The surface that this nanobody covered was mostly helix, with short stretches of loop, on a holo-[acyl-carrier-protein] synthase from unclassified Bacillota. It mixed acidic side chains and lysines with a patch of aromatic and aliphatic ones.

The target sequence, possibly one domain of the protein, was: MIGVDIIKISRVYNLQDDFPERILSSDEYKRYLSFEDEENKARFLATRWASKEAYVKASGNKTIDFRKISVMSDESGRPHLYVNGKECGEVSLSHDGYAIAVVLIKE

The starting nanobody was: QVQLVESGGGLVQAGGSLRLSCAASGFTISSKIMYWYRQAPGKEREWVAAIAARIGVTEYADSVKGRFTISRDNAKNTVYLQMNSLKPEDTAVYYCYVKIGRSYWGQGTQVTVSA

Here is the predicted structure of the unmutated complex.
């Protein structure tokens, strides 16, 4: 099962102040806080938002709390998808003014 | 008018402690991420700590982890930086910071740590 989503990065500047708290997992939020510039914060938020939307499309789990989904990069920069603390499927991210995420979940 | 006013700086011996305060006005901190930065003489301003004031999630620069604690009191609209085990290399002007469309900086408070 494959899910894809695309988010215009500039959209995150117009969201409510509490939006990152509603969608980011704890470890994603700590990473988010560590970025020094607003551009990197926006990009990080948009890619994680797109990843979670893509996960919903791939899994069919429309009721999942996005804070239970975590997308964190390893040392090489490769993103990994965790759901309820367990690595799940595959994820790929790209951005150029838009953030795009593809999630593949094995049946 | 957004304002940030730092206080609590001073001269302290190495190993000592200081507590900085940042009183905010013109906005409510509880909806914001609040930051501490510092700038030592001849160096660029560097990030020290951040707190998501509503939920209390914090993060720190590696150089201060385990020694500094950022906190807030939303009712007093104030952010704090508890600095323990101070080192001479912590000597700097410490700034409170928030971004609300544009960047807002406090005036800074001097911290001097003597050997």

Numbering ran sequentially along each chain, without an antibody scheme. All structures and binding changes came from computer prediction, and none was measured at the bench. Each trial was built on the best design so far, the parent, and compared with it.

The first trial combined K32Y and I55T. The binder's Lys32, in CDR1, had formed a salt bridge with the target's Asp17, while Ile55, in CDR2, lay against the target's Glu21 and Tyr29. Computed binding went down sharply, and the variant could not be placed reliably on the target. Losing either the charge pair or some nonpolar surface could have been responsible.

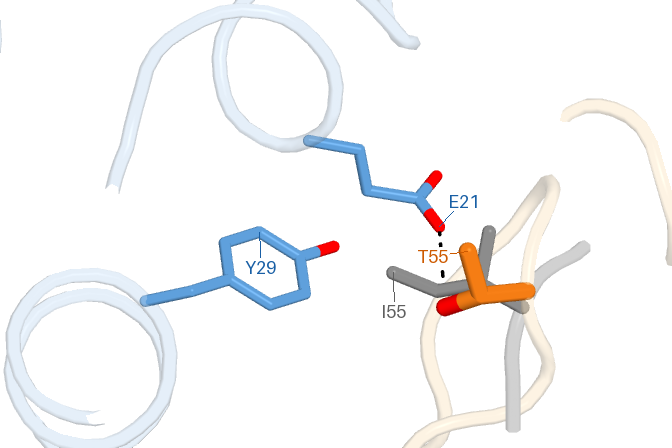
I55T beside the target's Glu21 and Tyr29, with the old side chain gray, the new one orange and target residues blue. The close-ups each come from a single predicted structure, whose polar contacts are dashed; some don't hold up in repeat predictions, and the text doesn't count them.

Next came A52V, at a CDR2 alanine that rested on the target's Tyr29. The variant was predicted to bind far more weakly, with no dependable pose. Valine's branched side chain probably needed more room than the ring allowed.

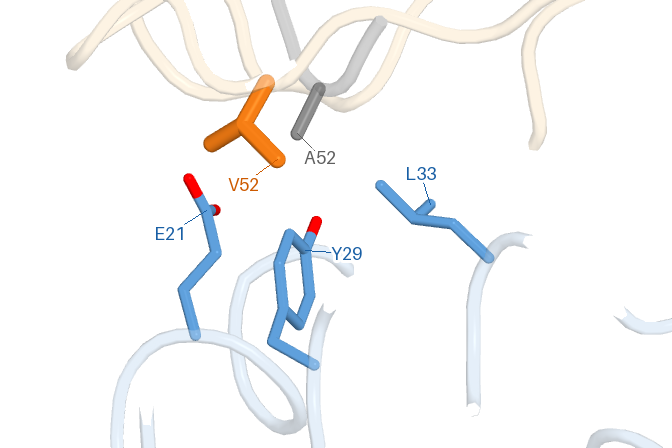
A52V with the target's Glu21, Tyr29 and Leu33.

I33L and Y35K changed CDR1 together. The binder's Ile33 had packed against the target's Tyr32 and Leu33, and its Tyr35 had hydrogen-bonded to the target's Lys41. Predicted binding was greatly reduced, and the arrangement became uncertain. A lysine facing a lysine may have been repelled, though the leucine's share was unknown.

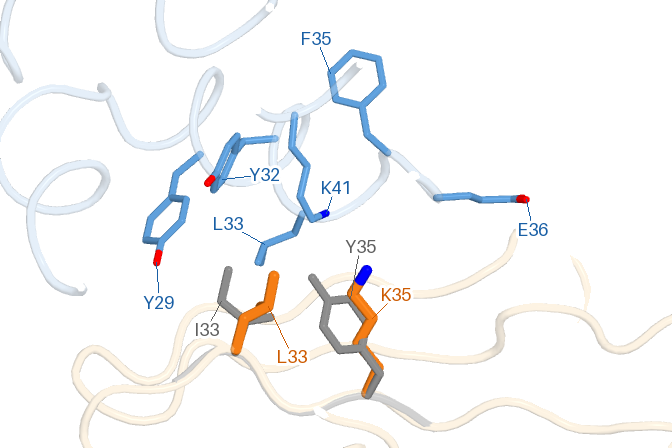
I33L and Y35K, laid onto the parent's pose, near the target's Tyr32, Leu33 and Lys41.

The following trial paired S31D with I55F. Ser31, in CDR1, had hydrogen-bonded to the target's Asp17, and Ile55 had touched the target's Glu21 and Tyr29. This design was far inferior by the score and had no trustworthy placement. Plausibly, the aspartate repelled Asp17, or the phenyl ring was too bulky.

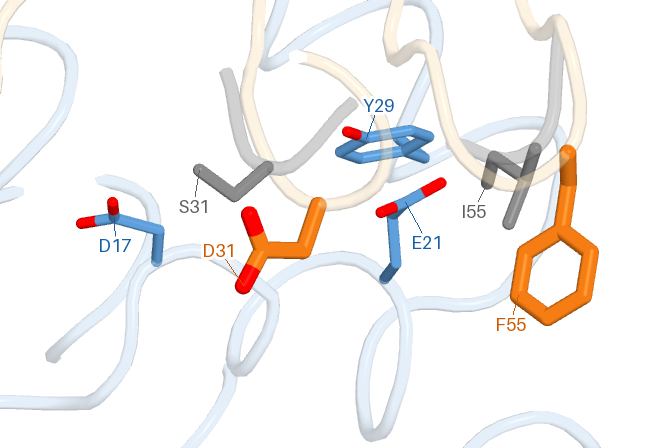
S31D and I55F with the target's Asp17, Glu21 and Tyr29.

S31G removed that same hydrogen-bonding serine, and R54L replaced a CDR2 arginine that formed a salt bridge with the target's Glu21. Together they were predicted to diminish binding severely, leaving the pose in doubt. Neither glycine nor leucine could offer a polar side chain to these acids, which may explain the loss.

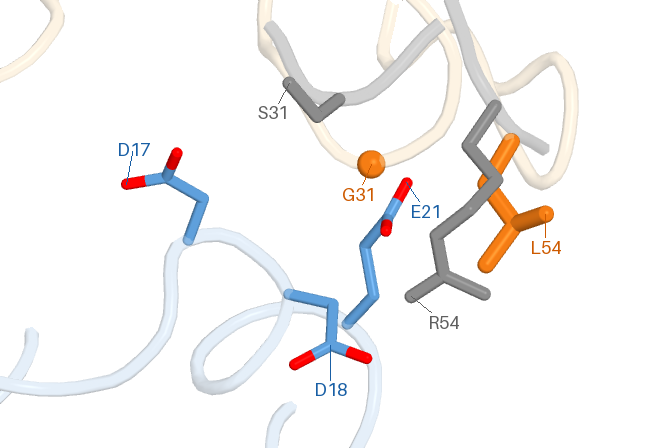
S31G and R54L with the target's Asp17, Asp18 and Glu21.

K32Y was then tried with R54K, altering the binder's salt-bridge partners for the target's Asp17 and Glu21. Computed binding again fell steeply, without a credible complex. Lysine kept the charge at position 54 but lacked arginine's broad hydrogen-bonding tip; alternatively, the uncharged tyrosine may have accounted for the whole drop.

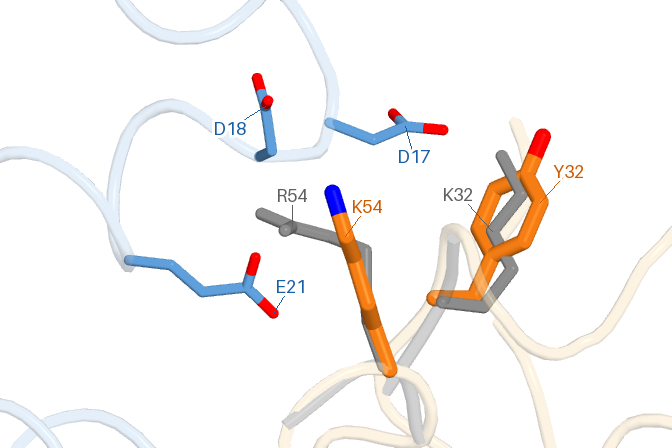
K32Y and R54K, laid onto the parent's pose, with the target's Asp17, Asp18 and Glu21.

I33P and Y35N returned to the CDR1 residues that met the target's Tyr32, Leu33 and Lys41. Much weaker binding was predicted, and no clear pose emerged. Proline could have distorted the backbone, and asparagine may have been too short to reach Lys41.

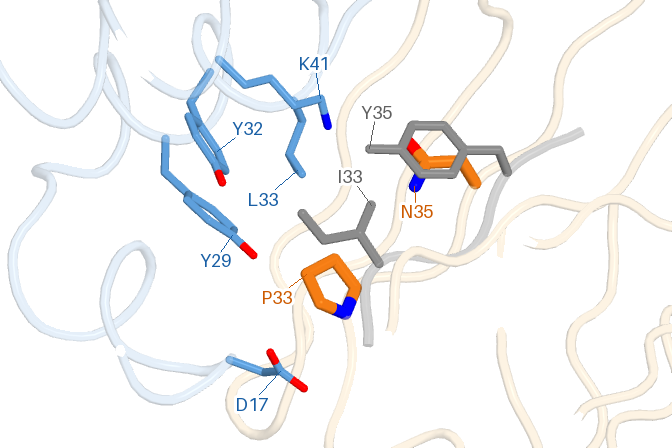
I33P and Y35N near the target's Tyr32, Leu33 and Lys41.

Another trial joined K32P to E59D. Lys32 had paired with the target's Asp17, and Glu59, in CDR2, had lain against the target's Leu33. By the score, the variant was greatly inferior, and its position was unresolved. Proline removed a charge and restricted the loop, while aspartate shortened a packing side chain; either might have mattered.

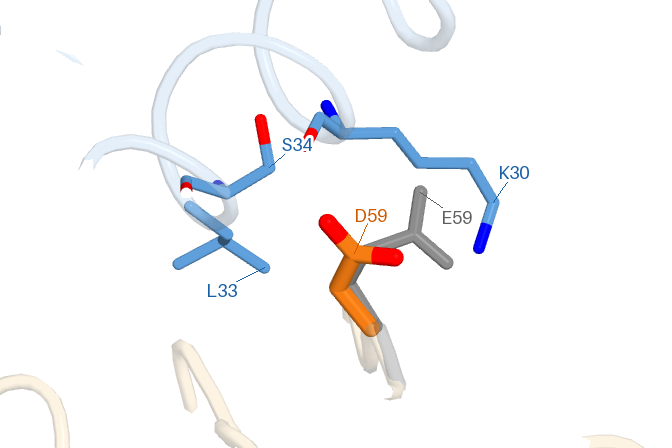
E59D, laid onto the parent's pose, with the target's Lys30, Leu33 and Ser34.

T58I stood alone. Thr58, in CDR2, had made a hydrogen bond through its backbone to the target's Lys30. Predicted binding was heavily reduced, and the placement became unreliable. Isoleucine had the same backbone groups, so that contact did not explain the result.

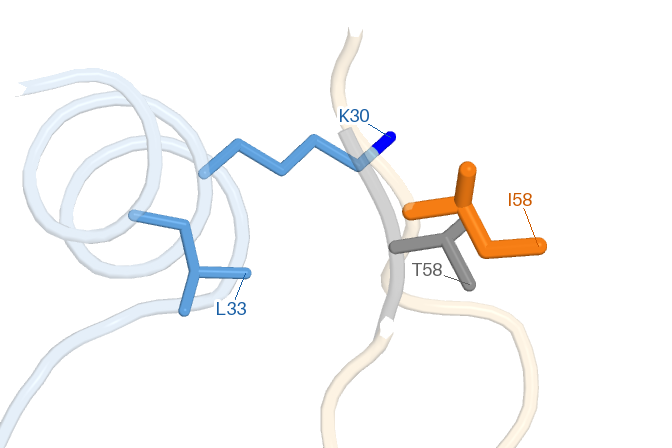
T58I with the target's Lys30 and Leu33.

I55L merely moved a branch on the binder side chain that lay against the target's Glu21 and Tyr29. Computed binding went a long way down, with no convincing pose. Considered alongside the threonine and phenylalanine variants, this isolated edit suggested that the site was sensitive to shape, and that being nonpolar was not enough.

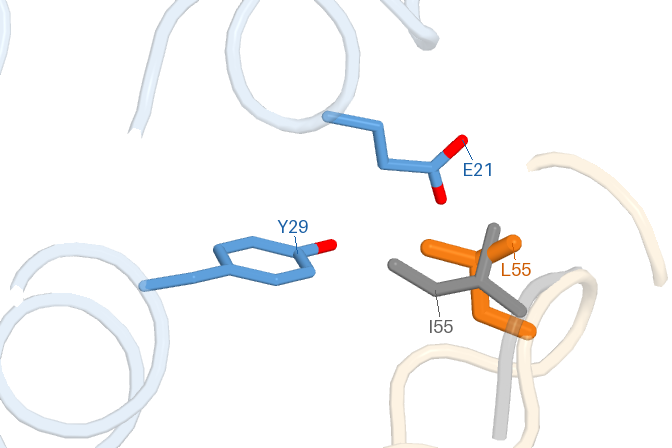
I55L with the target's Glu21 and Tyr29.

Then I33D was combined with V57I. The binder's Ile33 had touched the target's Tyr32 and Leu33, and Val57, in CDR2, had touched the target's Tyr29 and Leu33. The variant was predicted to bind more tightly and became the parent. Asp33 hydrogen-bonded to Tyr29 and kept the Leu33 contact, though not the one with Tyr32. Ile57 left Leu33 and spread across the target's Ser26, Tyr29 and Lys30. Nearby, the binder's Tyr35 gained packing on Leu33, and its Glu59 on Lys30. A carboxylate suits a tyrosine hydroxyl, and a longer side chain can cover more helix, but neither edit was tested alone.

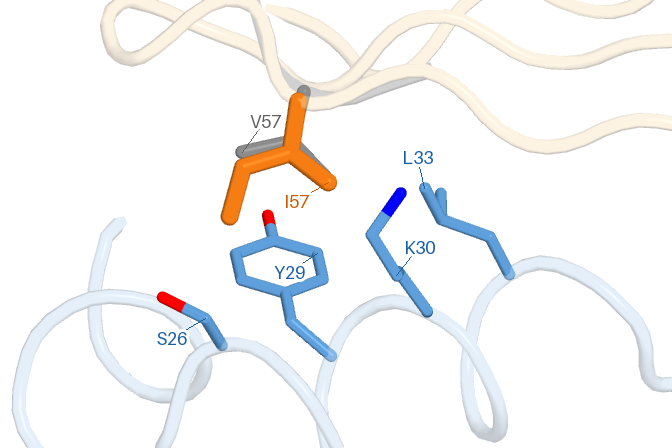
V57I with the target's Ser26, Tyr29, Lys30 and Leu33.

On this parent, R54L was paired with Y97V. Arg54 had held its salt bridge to the target's Glu21, whereas Tyr97, in CDR3, only grazed the target's Glu38. The pair was predicted to diminish binding greatly, and no reliable complex was found. The lost salt bridge seemed the likelier cause, although Tyr97 might have supported the nanobody's own structure.

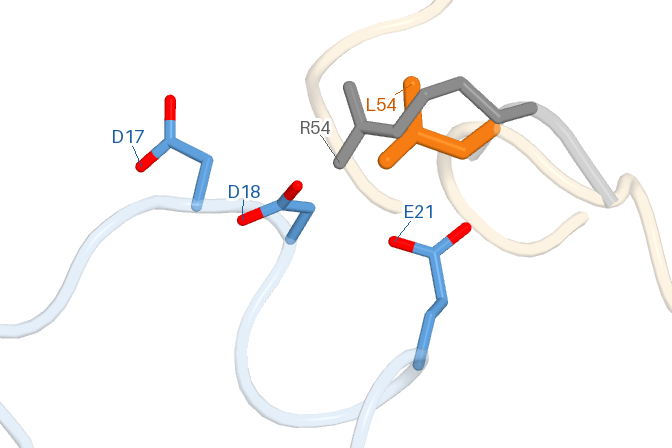
R54L with the target's Asp17, Asp18 and Glu21.

D33Y and R54H came next. The binder's Asp33 had met the target's Tyr29 and Leu33, and Arg54 had paired with the target's Glu21. Predicted binding dropped drastically, and the pose was uncertain. Tyrosine may have crowded the site, while histidine, shorter and mostly neutral, was probably a poor substitute for arginine.

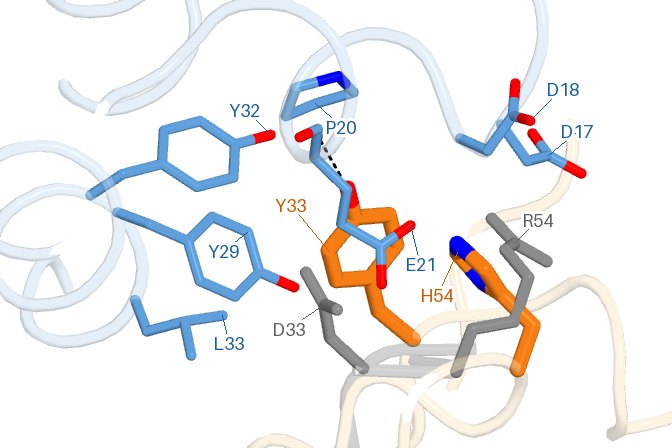
D33Y and R54H near the target's Glu21, Tyr29 and Leu33.

T58G removed the side chain from the binder threonine whose backbone bonded to the target's Lys30. This variant proved far inferior by the score and lacked a secure placement. Glycine's flexibility may have loosened that stretch of CDR2.

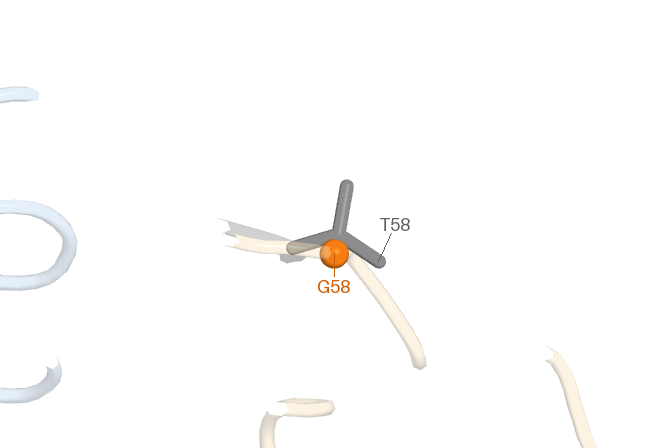
T58G, laid onto the parent's pose.

In CDR3, Y97K and K99L were made together. Tyr97 had brushed the target's Glu38, and Lys99 had packed against it. Computed binding went down. Leu99 still lay on Glu38, but Lys97 made only glancing contact with the target's Glu36. The binder's Tyr37 gained a hydrogen bond to the backbone of Glu36, and its Arg54 gained a backbone hydrogen bond with Glu21, so the contacts did not readily explain the decline. Moving a positive charge away from Glu38 may have contributed.

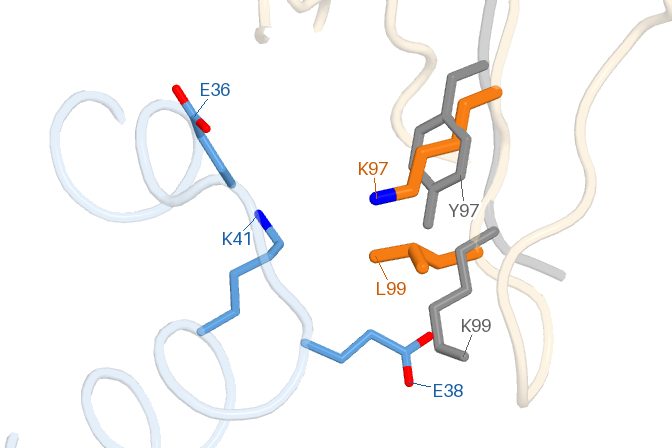
Y97K and K99L with the target's Glu36, Glu38 and Lys41.

T58S trimmed a methyl group from the binder residue that was backbone-bonded to the target's Lys30. Predicted binding was essentially unchanged, and the parent stayed. Ser58 made only faint contact with Lys30, suggesting that the bond was dispensable. Since serine was tolerated where isoleucine and glycine were not, a small hydroxyl-bearing side chain may have helped to hold the binder's local shape.

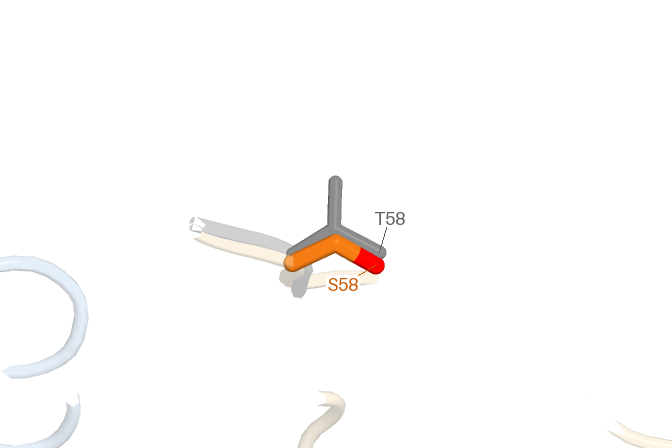
T58S in close-up.

A50G took the methyl group from a CDR2 alanine that packed on the target's Leu33. It was predicted to boost binding, and the variant became the parent. Gly50 itself scarcely reached Leu33, but the binder's framework Trp47 now packed against that leucine, and Arg54 gained a backbone hydrogen bond with the target's Glu21. The extra room probably let the surfaces settle together, despite bringing the binder's Asp33 close to the like charge of Glu21.

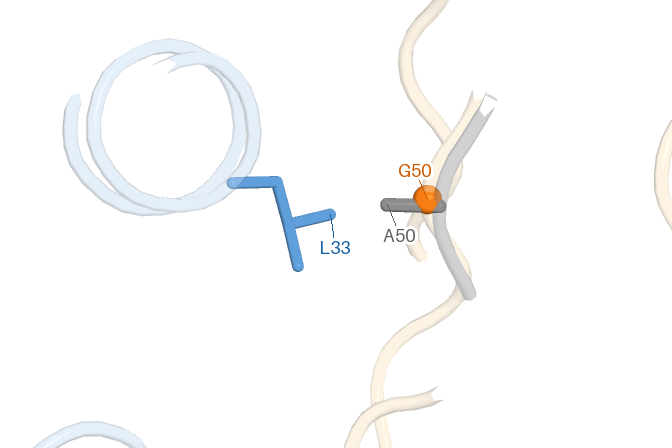
A50G with the target's Leu33.

G50L put a large side chain on the binder glycine that just skimmed the target's Leu33. The design was predicted to bind much more weakly and had no believable pose. The order of glycine, then alanine, then leucine suggested that Leu33 needed this space left open.

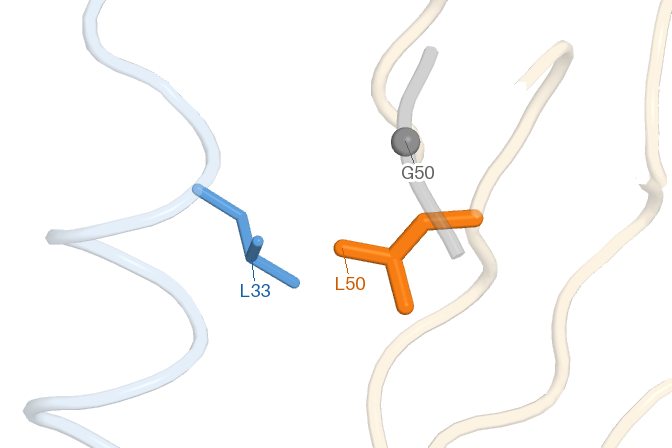
G50L with the target's Leu33.

Y35P and G50T were tried together. The binder's Tyr35 had packed on the target's Leu33 and hydrogen-bonded to its Lys41, while Gly50 lightly touched Leu33. Computed binding fell a long way, and the placement was doubtful. Threonine may have crowded the leucine, and proline both removed the tyrosine's ring and hydroxyl and risked disrupting a strand.

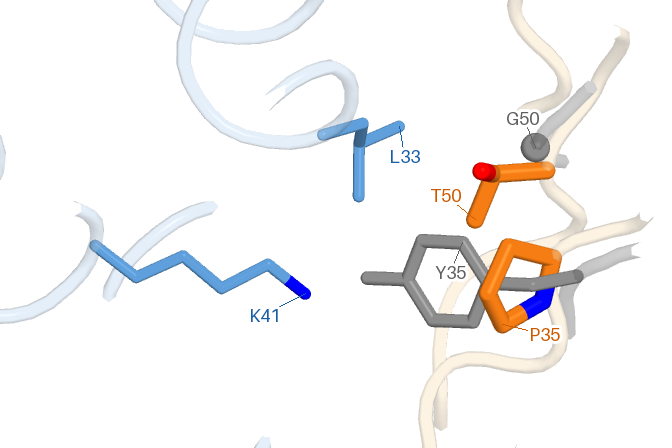
Y35P and G50T with the target's Leu33 and Lys41.

The best design overall carried I33D, A50G and V57I. It was far superior to the start by the score, although its predicted interface was only moderately confident.

Its sequence was: QVQLVESGGGLVQAGGSLRLSCAASGFTISSKDMYWYRQAPGKEREWVAGIAARIGITEYADSVKGRFTISRDNAKNTVYLQMNSLKPEDTAVYYCYVKIGRSYWGQGTQVTVSA

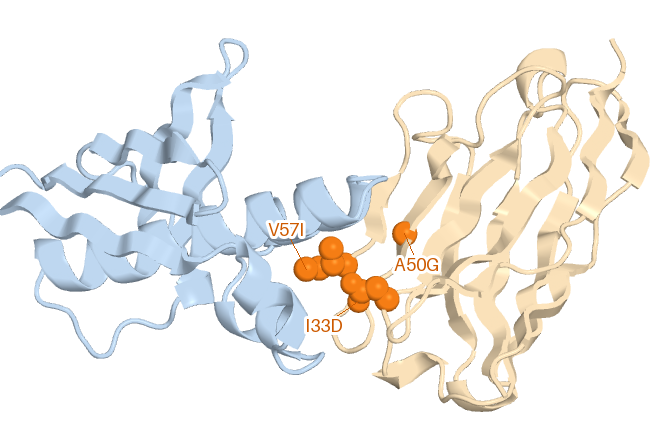
The final complex, with the target pale blue, the binder pale orange and side chains that differ from the start as orange spheres.

What, then, did this target want? The predictions favored a close fit around its Tyr29 and Leu33. Against Tyr29, that meant a small alanine at binder position 52 and isoleucine at 55, plus a hydrogen-bonding aspartate at 33 and isoleucine at 57, the last two supported only as a pair. For Leu33, they favored glycine at binder position 50, with Trp47, Tyr35 and Glu59 packing around the leucine.

At the edges, they favored keeping the binder's Lys32 and Arg54 opposite the target's Asp17 and Glu21, Tyr35 within reach of the target's Lys41, and Lys99 beside the target's Glu38, though these positions were changed only in combination. Binder position 58 accepted threonine or serine. The clearest things to avoid, by these predictions, were added bulk at 50 or 52, a differently shaped side chain at 55, and isoleucine or glycine at 58.